The target was profilin from the mussel Mytilus, a member of a family of small actin-binding proteins. Its site was a mostly helical surface bordered by strands and loops, and the binder was a nanobody (VHH).

Target sequence: MATVGETPVSYDNSMDVSRIGNTSLQEECLLKLWNEYITESLIESTPCEIGIYEWKNNRTIVTTKKFKISAEELDHIKDGMECPNIVYRKGVTVDGYHYNVQVADGKYGIYARTLDKGCTVCKTFSMLIIATNGNGVKSSKCNEEIMKLGDYLQRLGL

Starting nanobody: QVQLQESGGGLVQAGGSLRLSCATSTHLSDPYIVAWFRQAPGKEREFVAVLLWGSGSADYANSVKNRFTISRDNAKNTVYLQMNSLKPEDTAVYYCAATPLFKAGLSSEYWDNWGQGTQVTVSS

The site included a helical stretch of the target from Cys29 to Glu40, the C-terminal helix around Tyr152, the loop from Gly21 to Leu25, and strand residues such as Ile61 and Met127. Numbering runs sequentially along each chain, without an antibody scheme, and every substitution was in the nanobody. All structures and outcomes here were computed, so a higher score means a better predicted interface, with no affinity measured.

The first variant was Gly105Leu, in CDR3. The old glycine had no contacts to assign, because the starting design could not be placed reliably on the target. The variant scored far above the start and became the current lead. Leu105 lay against target Trp34 and Val62, which suggests that a hydrophobic side chain gave the loop an anchor that glycine could not supply.

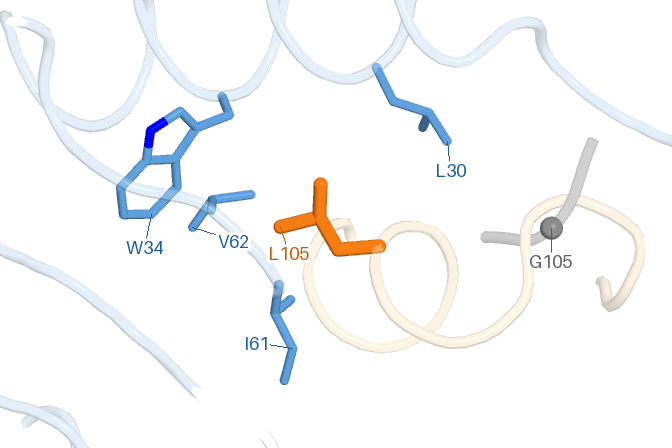
Gly105Leu with target Leu30, Trp34, Ile61 and Val62, showing the old residue in gray, the new one in orange and the target's residues in blue. Dashes in these pictures mark polar contacts in a single prediction; a bond that most other predictions lack is treated as absent in the text.

Ala104Asp changed the neighboring CDR3 residue, which had only grazed target Leu30. It scored far below the current lead. The model no longer settled on a dependable binding arrangement, possibly because a carboxylate was costly to bury beside leucine.

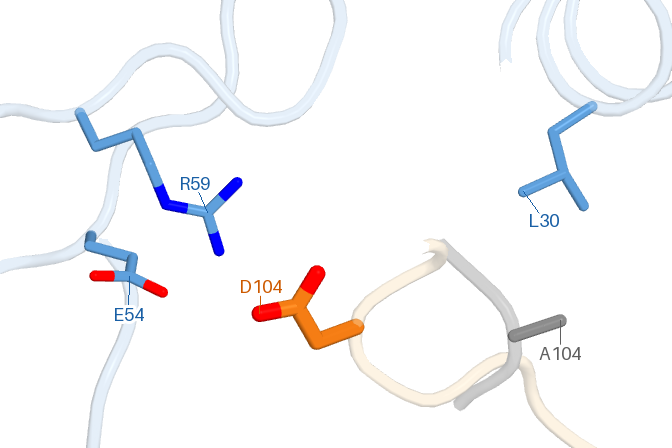
Ala104Asp with target Leu30, Glu54 and Arg59.

Leu106Asp replaced a CDR3 leucine that rested on target Ile61 and Met127. This variant fell far below the current lead. Asp106 found no stable partner and the nanobody shifted. Its framework gained contacts with target Arg19 and Gly21, while CDR3 lost those with target Val62, Leu149 and Leu156. Removing a hydrophobic anchor probably loosened the whole loop.

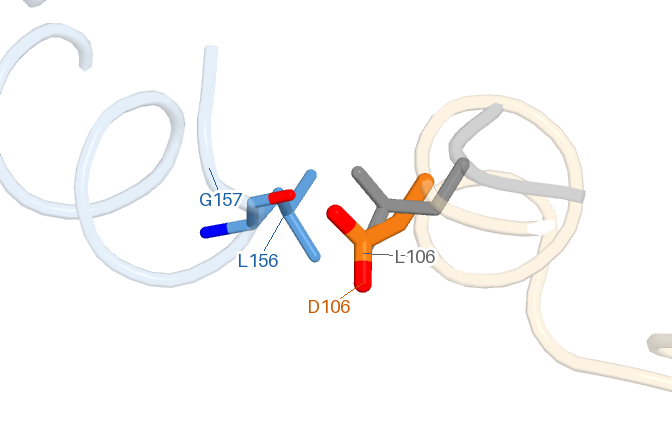
Leu106Asp with target Leu156 and Gly157.

Ala104Val put a branched side chain in place of the alanine at the edge of target Leu30. Its score was below the current lead's. Valine made fuller contact with that leucine, but binder Leu52 lost target Leu33 and binder Leu105 lost target Val62. Together with the aspartate result, this suggested little room for anything larger than alanine.

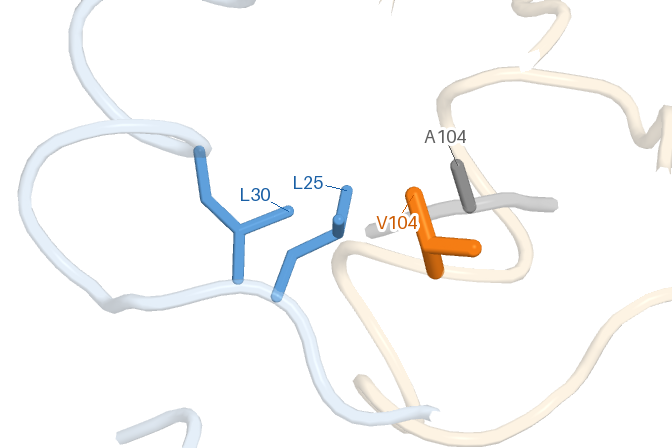
Ala104Val beside target Leu25 and Leu30.

In CDR2, Gly54Pro altered a residue with no persistent target contact. The variant scored far below the current lead. Proline made no such contact either, but the pose moved: binder Leu52 left target Glu36 and Tyr37, and the backbone hydrogen bond from binder Ala58 to target Lys32 disappeared. The loop may have needed a backbone shape that glycine allows and proline forbids.

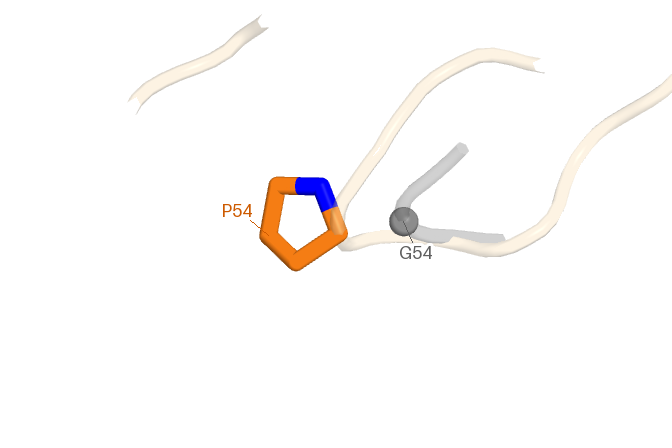
Gly54Pro, with no target residue near enough to draw.

Asp59Tyr enlarged a CDR2 residue that sat against target Cys29. The result was far below the current lead. Tyrosine reached target Cys29, Lys32 and Leu33, but the nanobody was displaced. Binder Phe37 and Phe47 moved from target Thr23 and Leu25 toward Gln26, and binder Leu52 lost target Glu36. The added local contact apparently did not repay the disturbance.

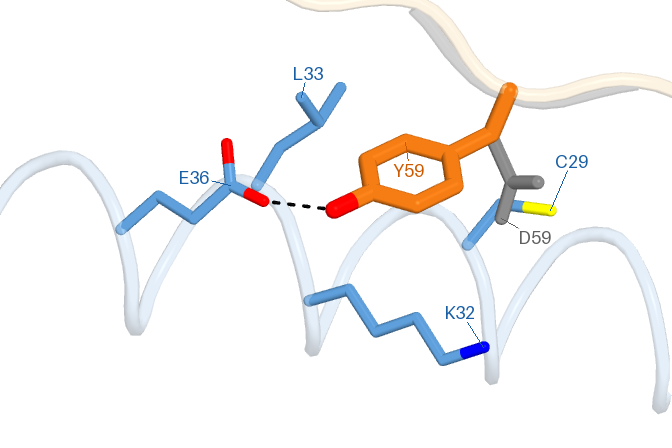
Asp59Tyr with target Cys29, Lys32, Leu33 and Glu36.

Asp59Ser placed a small, neutral residue at the same spot beside target Cys29. It too scored far below the current lead. Serine still touched the cysteine, yet the pose shifted and the same contacts with target Thr23, Leu25 and Glu36 were lost. Bulk alone therefore could not explain both results. Aspartate's negative charge near target Lys32 may have mattered, although no salt bridge was identified.

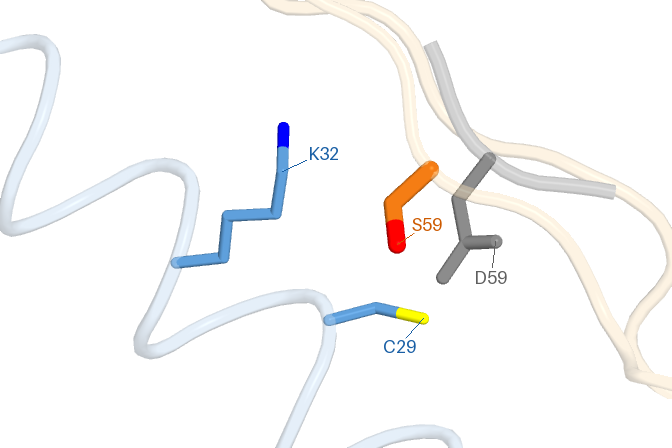
Asp59Ser beside target Cys29 and Lys32.

Ser57Thr added a methyl group to a CDR2 residue lying against target Glu36. This variant scored above the current lead and took its place. Threonine kept the contact, and framework Arg45 gained a backbone-to-backbone hydrogen bond with target Asn22. The branched side chain may have steadied CDR2, but its link to that distant bond was unclear.

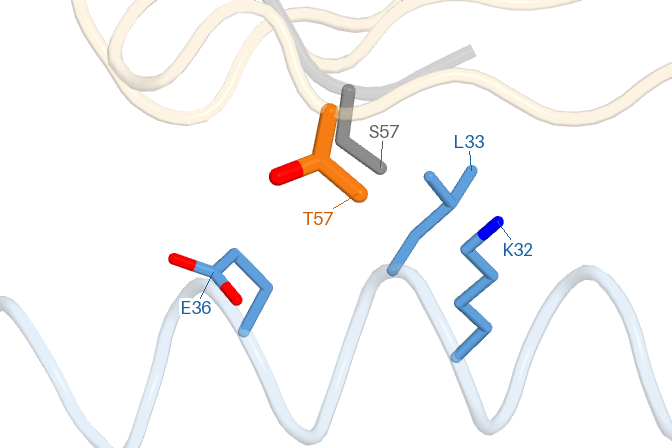
Ser57Thr with target Lys32, Leu33 and Glu36.

Ser55His changed a CDR2 serine that lightly brushed target Glu36 and Glu40. It scored about level with the current lead and was not kept. Histidine met both glutamates more fully. As the pose shifted, binder Lys103 gained target Leu156, while binder Leu101 lost target Leu33 and binder Glu109 lost target Ser24. Gains and losses seemed to cancel.

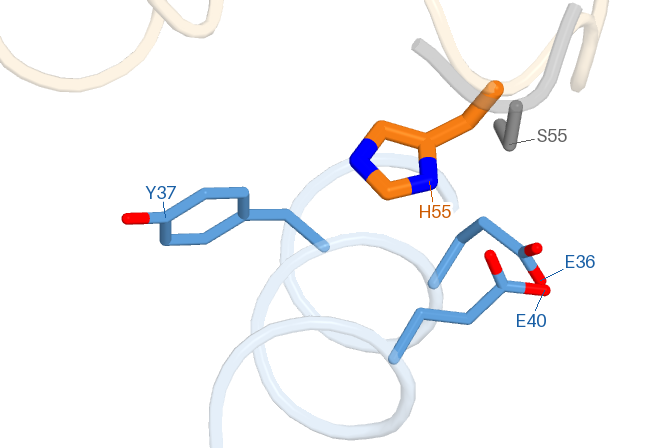
Ser55His with target Glu36, Tyr37 and Glu40.

Ser107His involved a CDR3 position that had no consistent partner on the target. The variant came in above the current lead and replaced it, carrying Leu105 and Thr57 forward as well. Histidine had no consistent partner either, so the contacts did not explain the gain.

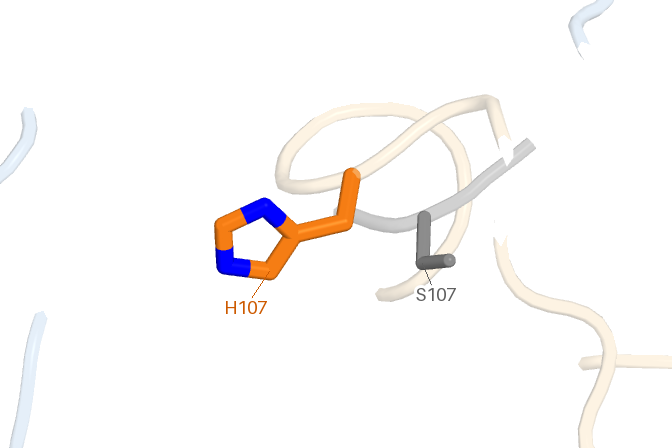
Ser107His, with no target residue within drawing range.

Leu105Val shortened the CDR3 side chain that, in the current lead, lay against target Leu30 and Trp34. It scored far below that design. Valine touched target Ile61 instead, the pose changed, and binder Leu106 lost its backbone hydrogen bond to target Arg59, although binder Phe102 gained target Tyr152. Since both glycine and valine fared poorly here, leucine's reach probably mattered as well as its hydrophobicity.

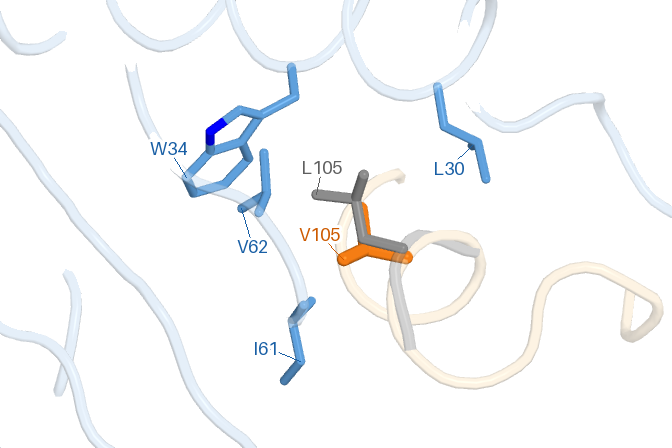
Leu105Val with target Leu30, Trp34, Ile61 and Val62.

In CDR1, Pro31Ala removed a ring that rested against target Tyr37 and Tyr152. The score was essentially unchanged, and the current lead stayed. Alanine touched both tyrosines, suggesting that a small nonpolar side chain was enough and that proline's rigidity was dispensable.

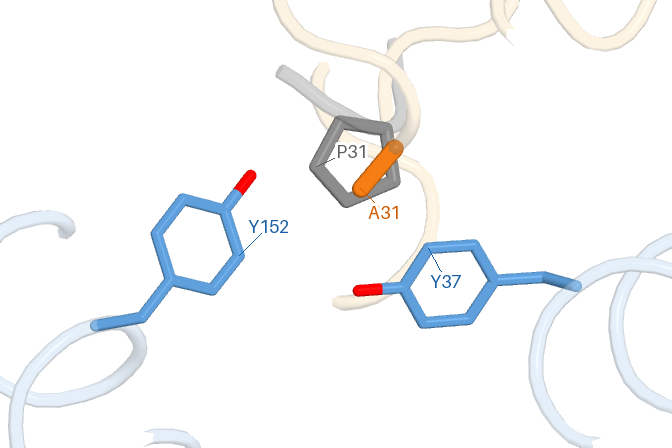
Pro31Ala beside target Tyr37 and Tyr152.

Val50Pro replaced a valine at the start of CDR2 that contacted target Leu33. This variant landed far below the current lead. Proline touched target Cys29 as well as Leu33, but the nanobody moved, giving up contacts with target Thr23, Leu25 and Glu36 while its framework picked up others, including Ile20 and Gln26. Proline lacks a backbone hydrogen-bond donor and may have distorted the strand supporting the loop.

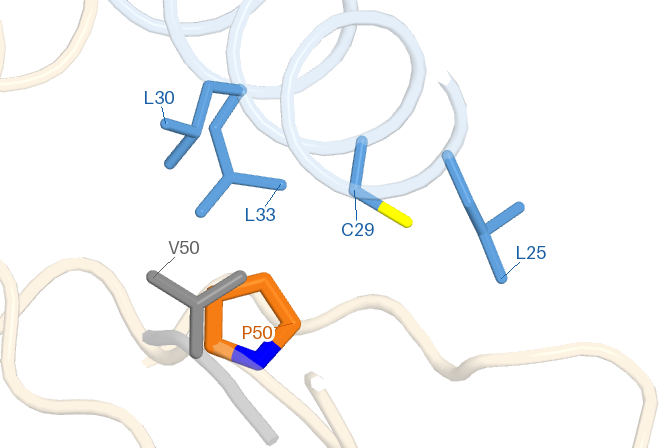
Val50Pro with target Leu25, Cys29, Leu30 and Leu33.

Pro31Asp introduced a charge where proline met target Tyr37 and Tyr152. It scored below the current lead. Aspartate kept both contacts and added a hydrogen bond to Tyr152. That bond probably did not cover the cost of stripping water from a carboxylate beside two aromatic rings.

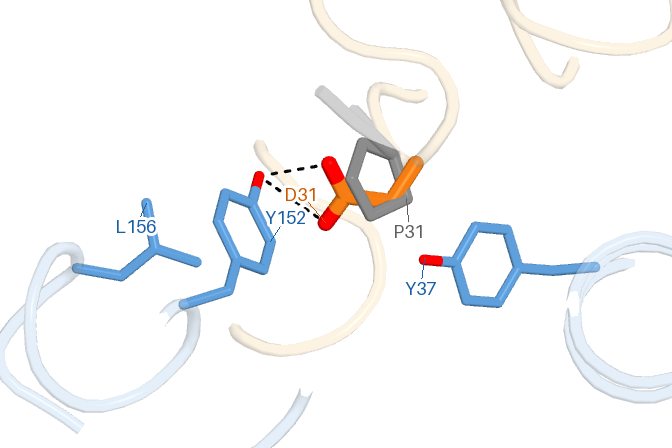
Pro31Asp with target Tyr37, Tyr152 and Leu156.

Leu101Val trimmed a CDR3 leucine nestled against target Leu33 and Tyr37. The score dropped far below the current lead's. Valine only skimmed Leu33 and no longer reached Tyr37, and the backbone hydrogen bond between binder Leu106 and target Arg59 was lost. As at position 105, the shorter side chain appeared to leave the loop poorly seated.

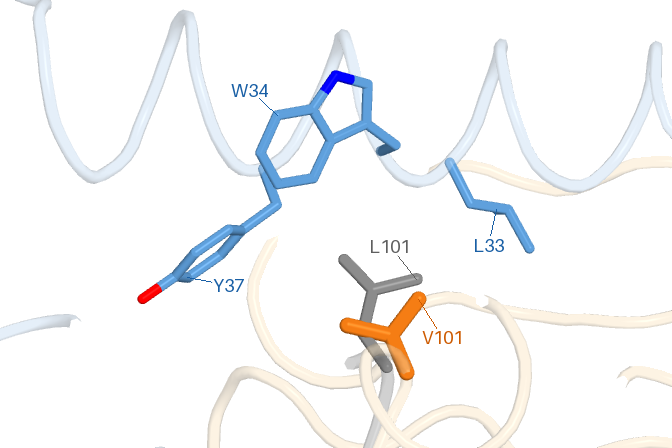
Leu101Val with target Leu33, Trp34 and Tyr37.

Asp59Ile made a hydrophobic residue of the CDR2 aspartate, which by then touched both Cys29 and Lys32 of the target. It scored below the current lead. Isoleucine added target Leu33, but the pose shifted and binder Ala58 lost its backbone hydrogen bond to target Lys32. Large, small and hydrophobic replacements had all moved the nanobody, consistent with aspartate's charge or shape helping to position it.

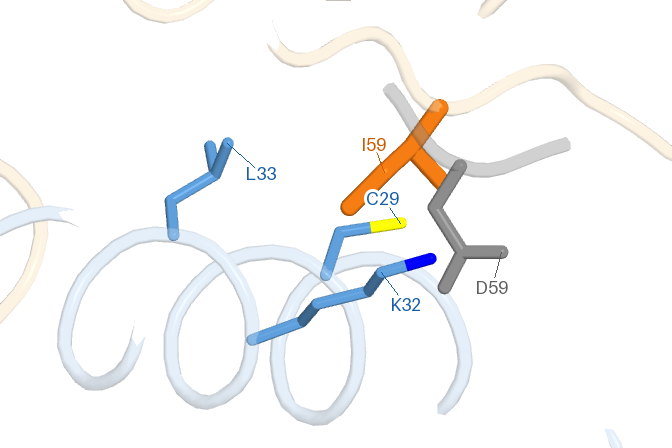
Asp59Ile with target Cys29, Lys32 and Leu33.

Pro31Tyr brought an aromatic ring to the CDR1 position facing target Tyr37 and Tyr152. The variant scored far below the current lead. It touched the same two tyrosines, so the contacts alone did not account for the drop. Crowding was a plausible cause, given that the small alanine had been tolerated.

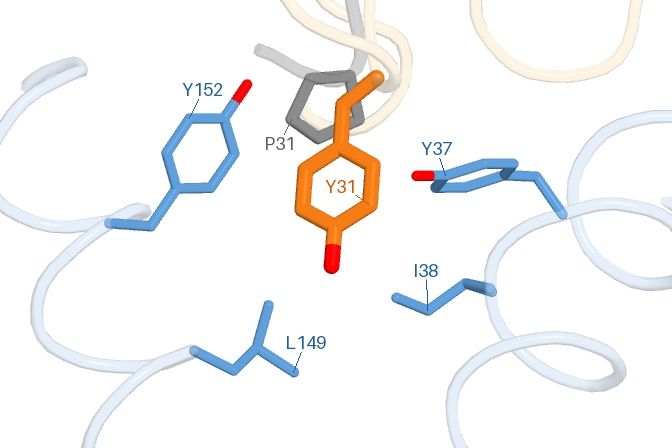
Pro31Tyr with target Tyr37, Ile38, Leu149 and Tyr152.

Ser55Thr modified the CDR2 serine at the fringe of target Glu36 and Glu40. It roughly tied with the current lead and was not adopted. Threonine lay against Glu40 and binder Thr57 gained target Leu33, while binder Leu52 lost target Glu36 and binder Glu109 lost target Ser24. Like histidine, it seemed to trade contacts without net benefit.

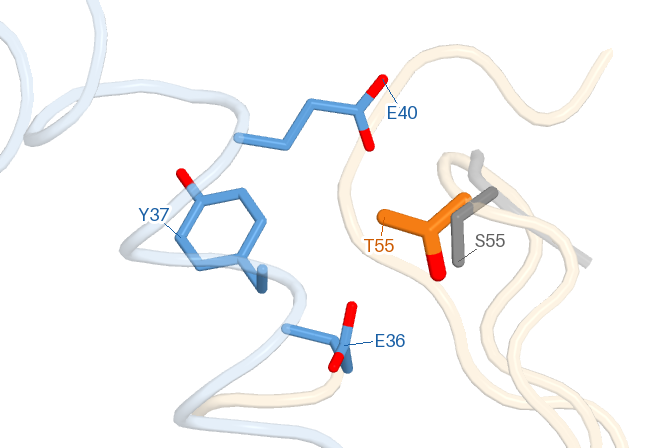
Ser55Thr with target Glu36, Tyr37 and Glu40.

The best design overall was Gly105Leu + Ser57Thr + Ser107His. It scored far above the start, and its interface was predicted with confidence.

Final nanobody: QVQLQESGGGLVQAGGSLRLSCATSTHLSDPYIVAWFRQAPGKEREFVAVLLWGSGTADYANSVKNRFTISRDNAKNTVYLQMNSLKPEDTAVYYCAATPLFKALLHSEYWDNWGQGTQVTVSS

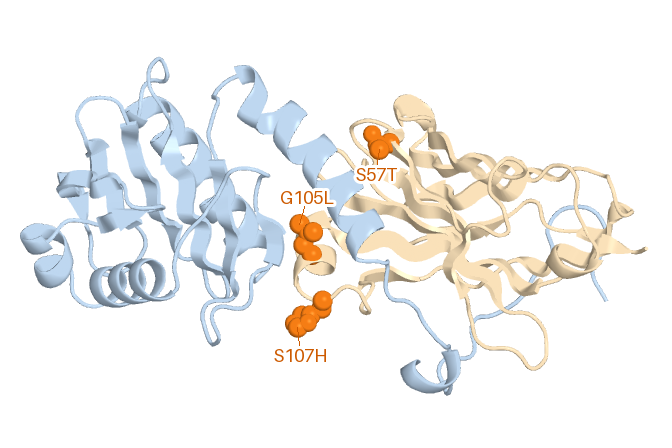
The final complex, with the target in pale blue, the nanobody in pale orange and the side chains that differ from the start as orange spheres.

Overall, the predictions favored a hydrophobic CDR3 with enough reach to cover the target's nonpolar surface. Binder Leu101 met target Leu33 and Tyr37, binder Leu105 met target Leu30 and Trp34, and binder Leu106 met target Ile61 and Met127 while its backbone bonded to Arg59. Binder Phe102, which was never varied, lay among target Trp34, Tyr37, Leu149 and Leu153. Framework Phe37, Arg45, Phe47 and Trp114, also untested, held the target's segment from Ile20 to Leu25.

Around that core, the predictions preferred small nonpolar side chains at binder positions 31 and 104, Val50 and Asp59 against the target helix, and a flexible Gly54. Threonine was favored over serine at 57, as was histidine at 107 for unexplained reasons, while position 55 accepted all three polar residues tried. The changes to avoid were shortening Leu101 or Leu105, placing aspartate at 31, 104 or 106, adding bulk at 31 or 104, replacing Asp59, and putting proline at 50 or 54. Extra contacts at a substituted residue often brought no predicted benefit when established contacts elsewhere were lost.